# Shaping a helical minibinder against a Rap1a immunity protein

The target was the Rap1a immunity protein domain-containing protein of Erythrobacter dokdonensis, possibly a single domain of it: MIGYCLGAITGIADAAMTLNAVLTGKQTICLSKDVTADEMRLQFLVFVERRPDAMSLPAATVVIAVLQSSYPCKAGNS

The starting design was a 72-residue minibinder: SEERDKLIVDVVGDILRDFVRRQLKNFSKEEAIEATDDFLEAAGILLKEYSPPETADKIVEELRKIALEVLN

Predicted starting complex, target first:
Amino acid sequence: MIGYCLGAITGIADAAMTLNAVLTGKQTICLSKDVTADEMRLQFLVFVERRPDAMSLPAATVVIAVLQSSYPCKAGNS
Amino acid sequence: SEERDKLIVDVVGDILRDFVRRQLKNFSKEEAIEATDDFLEAAGILLKEYSPPETADKIVEELRKIALEVLN
């Protein structure tokens, strides 16, 4: 089953951003106010469609990598 | 397991290649290197939540090799 609930993805994102701030003093995921939980879920699902084997890994590992790549703090554009 | 570690490197490496390519497209090489280092630092911290520190460090070093291939 590929479906992640919105709460899980939002919770993982919040935890990762909090952990980065506390441990490194840096942010690697930068969400503009326009980014919704649905958009983050969509970014995750697009990647998993390309790499279904990612579903055998811990969800946090994949979600965090996808979010760091999709919403970097030094983004070029939308 | 060793198989899981290799899968992490392969899956996250795929994400990392795309990330580095986008950084190089939009920013200088020096800026892309900095962003890559930040990516890898965060990945290492998170991997240590699920793996022994020496395993997490090995995975990060494999990911760094992948990023360097794109940066160079």

The target site was largely helical, mixing nonpolar side chains such as Phe47, Leu57 and Ile64 with polar and charged ones such as Asn20, Lys26 and Arg51. All structures and outcomes here came from prediction, and none was confirmed by experiment.

Each variant carried mutations in the binder and was compared with the baseline, the best design up to that point. The first baseline, the starting design, could not be placed reliably on the target.

## Aromatic positions on helices 1 and 2

With glutamine in place of Phe19, on helix 1, computed binding went down. Neither design had a dependable pose, so contacts could not explain the drop. Phenylalanine stayed.

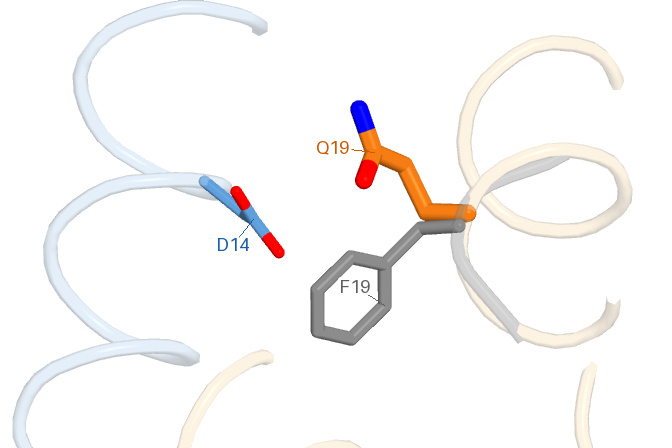
Glutamine in place of Phe19 near target Asp14, with the old side chain gray, the new one orange and target residues blue. Each close-up shows one of several predicted models, with close polar atoms joined by dashes; the description keeps to bonds found in a majority of the models.

Glutamine in place of Tyr50, on helix 2, sent computed binding up. The binder now settled into a defined position, with Gln50 grazing target Pro58 and Thr61. A slimmer, flexible side chain may have fitted there more easily than a ring, although the tyrosine's contacts were unknown. This variant became the baseline.

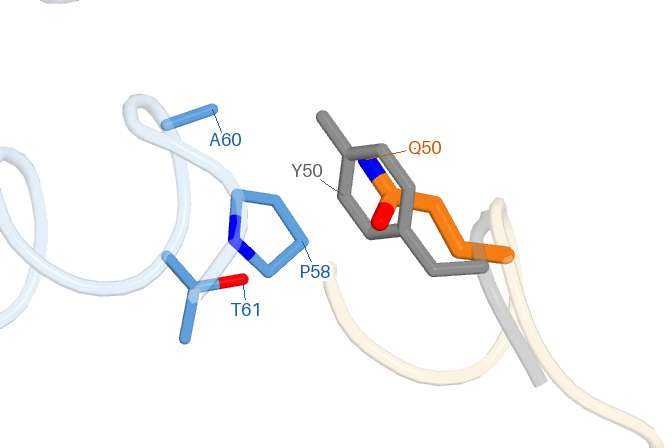
Glutamine in place of Tyr50, with target Pro58, Ala60 and Thr61.

## The contact face of helix 2

One variant combined tyrosine in place of Asp38, leucine in place of Ala42 and lysine in place of Glu49, and computed binding fell. Asp38 had formed a salt bridge with target Lys26, while Ala42 had rested on target Thr28 and Glu49 on target Leu19. The pose became uncertain, perhaps through lost charge pairing or added bulk, but no single mutation could be blamed. None was kept.

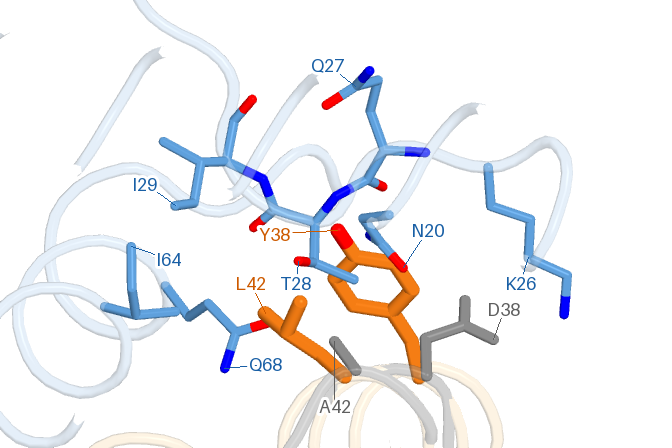
Tyrosine in place of Asp38 and leucine in place of Ala42, with target Asn20, Lys26 and Thr28.

## Helix 1 and its neighbours on helix 2

Computed binding dropped sharply with serine in place of Asp18. The aspartate had paired with target Arg50, and the variant had no reliable placement. Serine both removed the charge and is a poor helix former, so the lost salt bridge was not necessarily the cause.

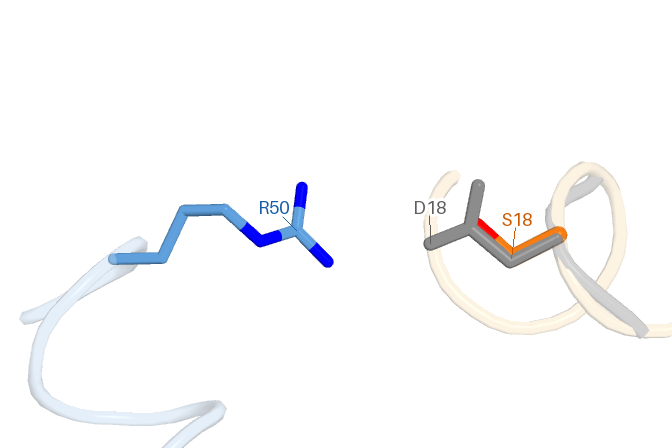
Serine in place of Asp18, with target Arg50.

Phenylalanine in place of Leu7 also took computed binding far down. Leucine had lain against target Asp53 and Leu57. No clear pose survived, suggesting that a rigid ring fitted this spot poorly despite being nonpolar.

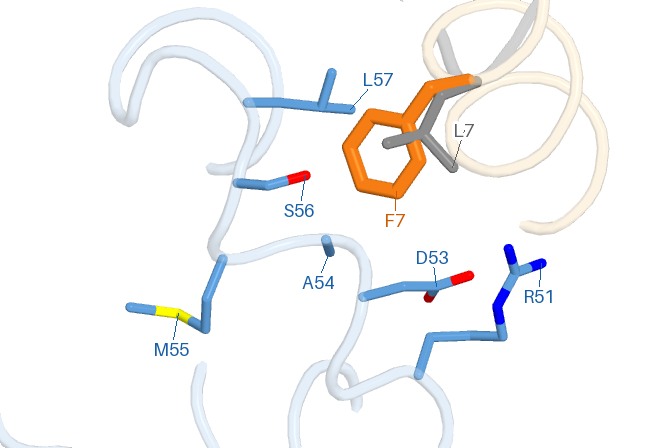
Phenylalanine in place of Leu7, with target Asp53, Ala54 and Leu57.

Leucine in place of Asp10 brought a large fall in computed binding. The aspartate had bridged to target Arg51 while sitting near the like charge of target Asp53. Removing it left the pose unresolved, so the attraction probably outweighed the repulsion.

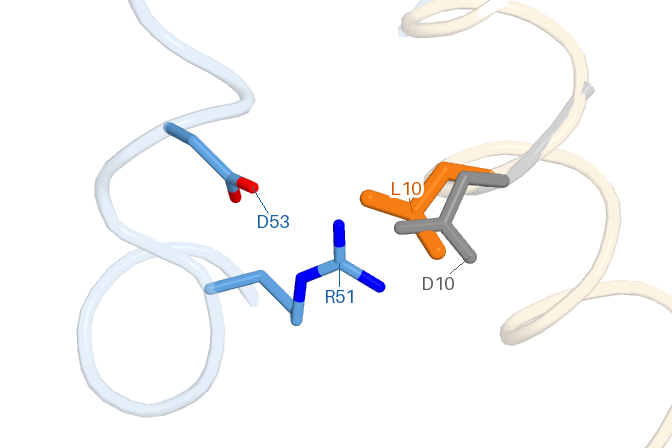
Leucine in place of Asp10, with target Arg51 and Asp53.

With glutamate in place of Asp14, asparagine in place of Arg22 and valine in place of Phe39, computed binding went down steeply. Asp14 had paired with target Arg50 and Arg51, Arg22 had hydrogen-bonded to the side chain and backbone of target Ser69, and Phe39, on helix 2, had covered target Ala65 and Gln68. Each mutation altered a side chain's reach, and any could have contributed to the loss of a defined pose.

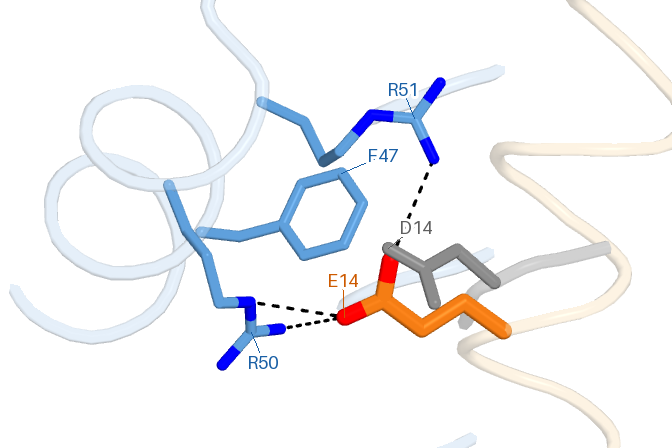
Glutamate in place of Asp14, with target Phe47, Arg50 and Arg51.

Glutamate in place of Ile15 lowered computed binding. Isoleucine had nestled against target Phe47, Ala65 and Val66, a nonpolar patch likely to be a poor home for a charge. The binder shifted to another pose, which put Glu15 against the target's similarly charged Asp14.

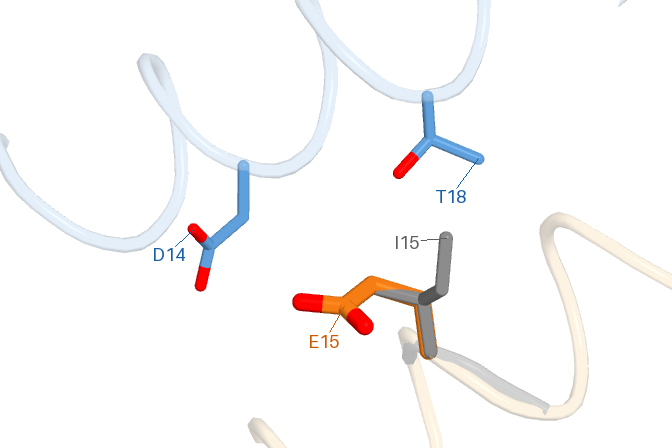
Glutamate in place of Ile15, with target Asp14 and Thr18.

For tyrosine in place of Phe39, computed binding went down. The ring that had met target Ala65 and Gln68 gained only a hydroxyl, yet the placement became doubtful. That group may have lacked room or a hydrogen-bonding partner.

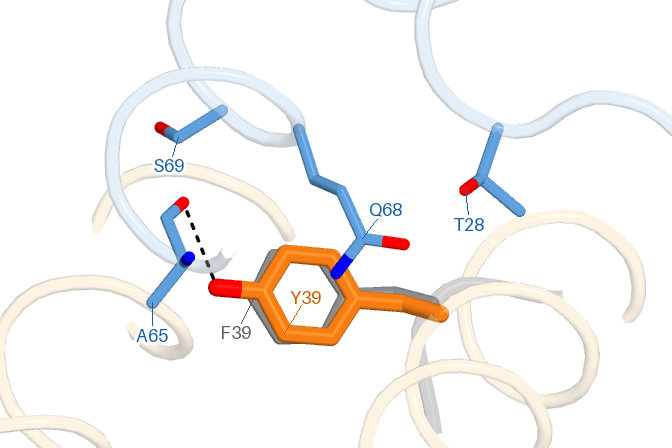
Tyrosine in place of Phe39, with target Thr28, Ala65, Gln68 and Ser69.

Isoleucine in place of Glu31, on helix 2, cut computed binding heavily. Glutamate had only brushed target Lys74, too light a contact to explain why the variant lacked a trustworthy pose.

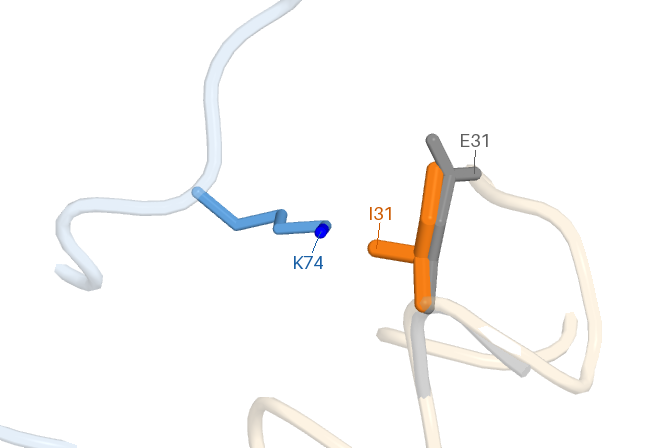
Isoleucine in place of Glu31, with target Lys74.

Computed binding declined with alanine in place of Ile15. A methyl group probably could not fill the space against target Phe47, Ala65 and Val66, and the binder had no settled position.

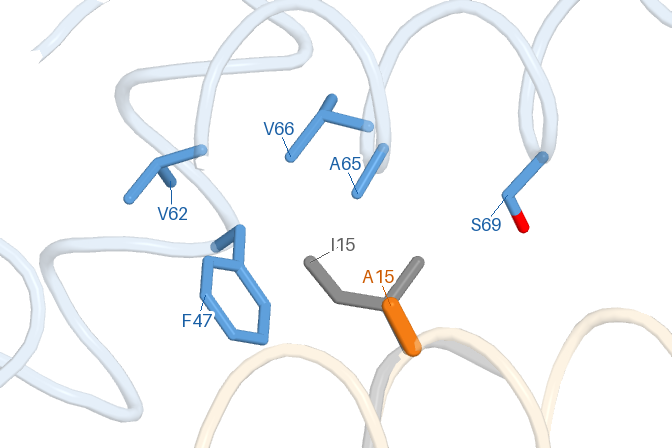
Alanine in place of Ile15, with target Phe47, Ala65 and Val66.

Valine in place of Glu31 drove computed binding far down, again without a clear pose. Valine and isoleucine both branch next to the backbone, which helices tolerate poorly, and both removed a negative charge near target Lys74. Either effect might have mattered more than the faint direct contact.

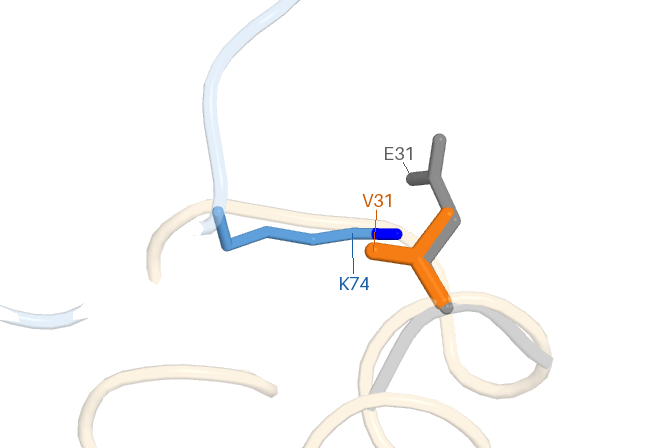
Valine in place of Glu31, with target Lys74.

With phenylalanine in place of Val11, on helix 1, computed binding fell a long way. Valine had fitted among target Phe47, Ala54 and Leu57. The variant could not be positioned reliably, plausibly because the ring overfilled that space.

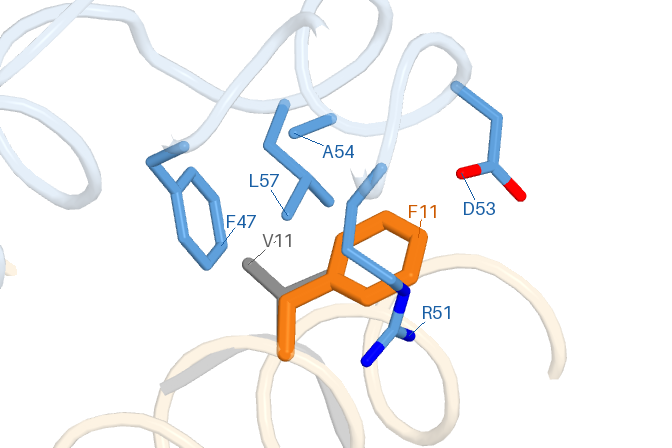
Phenylalanine in place of Val11, with target Phe47, Ala54 and Leu57.

Threonine in place of Ile15 moved computed binding down. The binder lay differently, with Thr15 against target Thr18 and away from the nonpolar patch. Charged, small and polar replacements had all fared worse, suggesting that this position needed isoleucine's nonpolar bulk. The baseline still differed from the start only by Gln50.

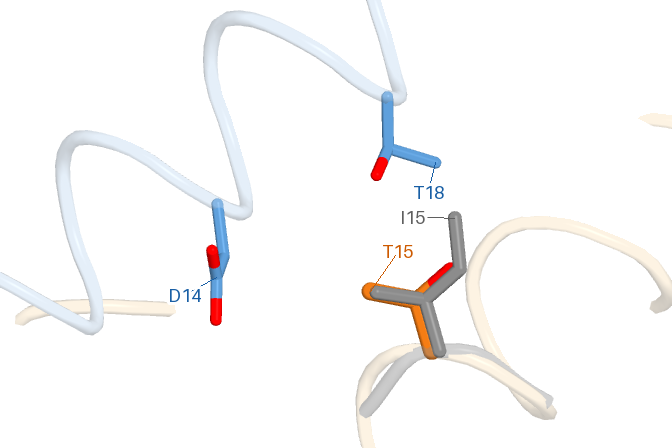
Threonine in place of Ile15, with target Asp14 and Thr18.

## Helix 2 opposite target Ile64

With asparagine in place of Leu46, computed binding went up greatly. Both side chains lay against target Ile64, and the variant lost salt bridges from binder Glu34 to target Lys74 and from binder Glu41 to target Lys26. These contacts did not explain the gain, though a small amide may have suited polar neighbours such as target Asn20. Asn46 joined Gln50 in the baseline.

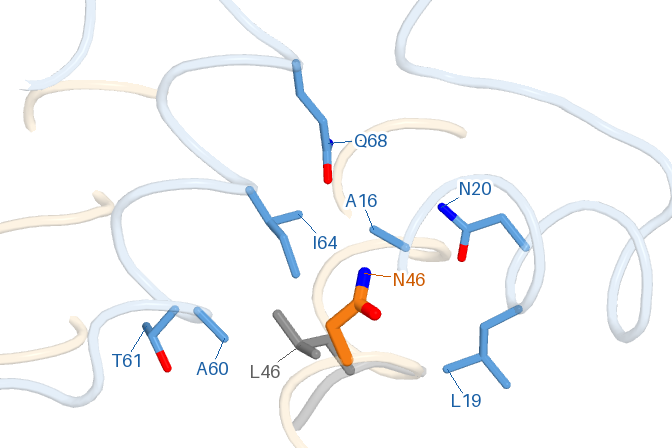
Asparagine in place of Leu46, with target Ala16, Asn20 and Ile64.

## Helix 1 opposite target Arg50

Leucine in place of Asp18 left computed binding essentially level. The salt bridge to target Arg50 gave way to a glancing contact with target Ser69, and binder Glu41 regained its bridge to target Lys26. The Arg50 pairing thus seemed dispensable in this baseline. Serine's earlier result may have reflected its weaker helix preference or the different background. Asp18 was retained.

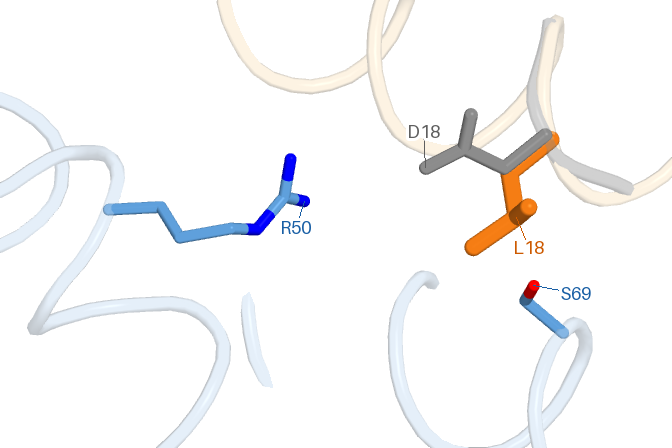
Leucine in place of Asp18, with target Arg50 and Ser69.

## The connecting loop and the middle of helix 2

Asparagine in place of Phe27, asparagine in place of Ala42 and phenylalanine in place of Ala43 together raised computed binding. In the loop, position 27 merely exchanged light contact with target Gly76 and Asn77 for light contact with target Ala75. Ala42 had simply rested on target Thr28, whereas Asn42 lay against target Asn20 and Thr28 and hydrogen-bonded to target Thr24, Thr28 and the Lys26 backbone. Ala43 had scarcely reached target Gln68, whereas Phe43 pressed on target Thr61 and Ala65.

Elsewhere, binder Glu34 recovered its bridge to target Lys74, binder Phe39 reached target Ser69 and binder Asn46 met target Ala16, while binder Gln50 lost a hydrogen bond to target Thr61. The new hydrogen bonds and fuller packing were both plausible contributors, but no mutation was tested alone. All three were kept.

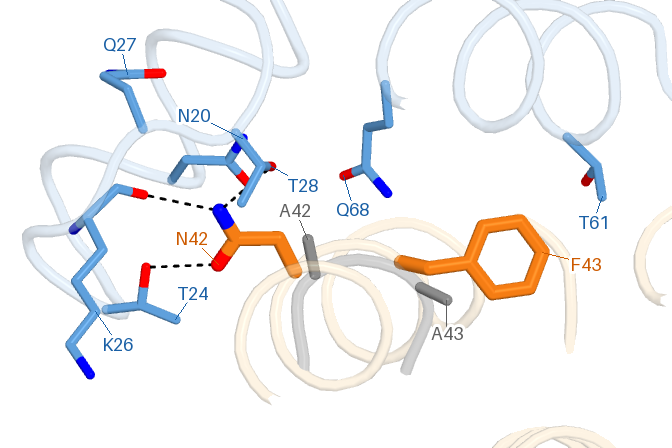
Asparagine in place of Ala42 and phenylalanine in place of Ala43, with target Asn20, Thr24, Lys26, Thr28 and Thr61.

## The whole interface

The best design carried Asn27, Asn42, Phe43, Asn46 and Gln50, with a confidently predicted interface and computed binding far above the start. Its sequence was: SEERDKLIVDVVGDILRDFVRRQLKNNSKEEAIEATDDFLENFGINLKEQSPPETADKIVEELRKIALEVLN

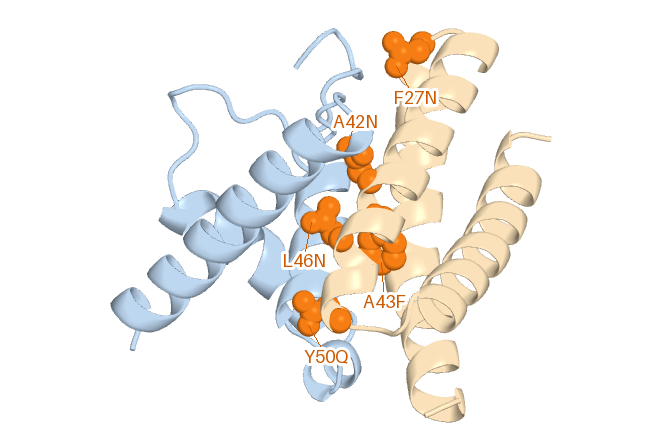
The final complex, with the target pale blue, the binder pale orange and side chains that differ from the start as orange spheres.

On binder helix 1, the predictions favored aliphatic side chains of matched size, Leu7, Val11 and Ile15, over the target patch formed by Phe47, Ala54, Leu57, Ala65 and Val66. Beside them, the preferred designs kept Asp10 and Asp14 facing target Arg51, and Arg22 reaching target Ser69.

On binder helix 2, they favored amides at positions 46 and 50, phenylalanine at 39 and glutamate at 31, with Glu34 and Asp38 meeting the target's lysines. A hydrogen-bonding Asn42 and an aromatic Phe43 were favored as part of a set with Asn27 in the loop.

The predictions disfavored phenylalanine at binder positions 7 and 11, small or polar residues at 15, loss of the acid at 10, serine at 18, glutamine at 19, beta-branched nonpolar residues at 31 and an added hydroxyl at 39.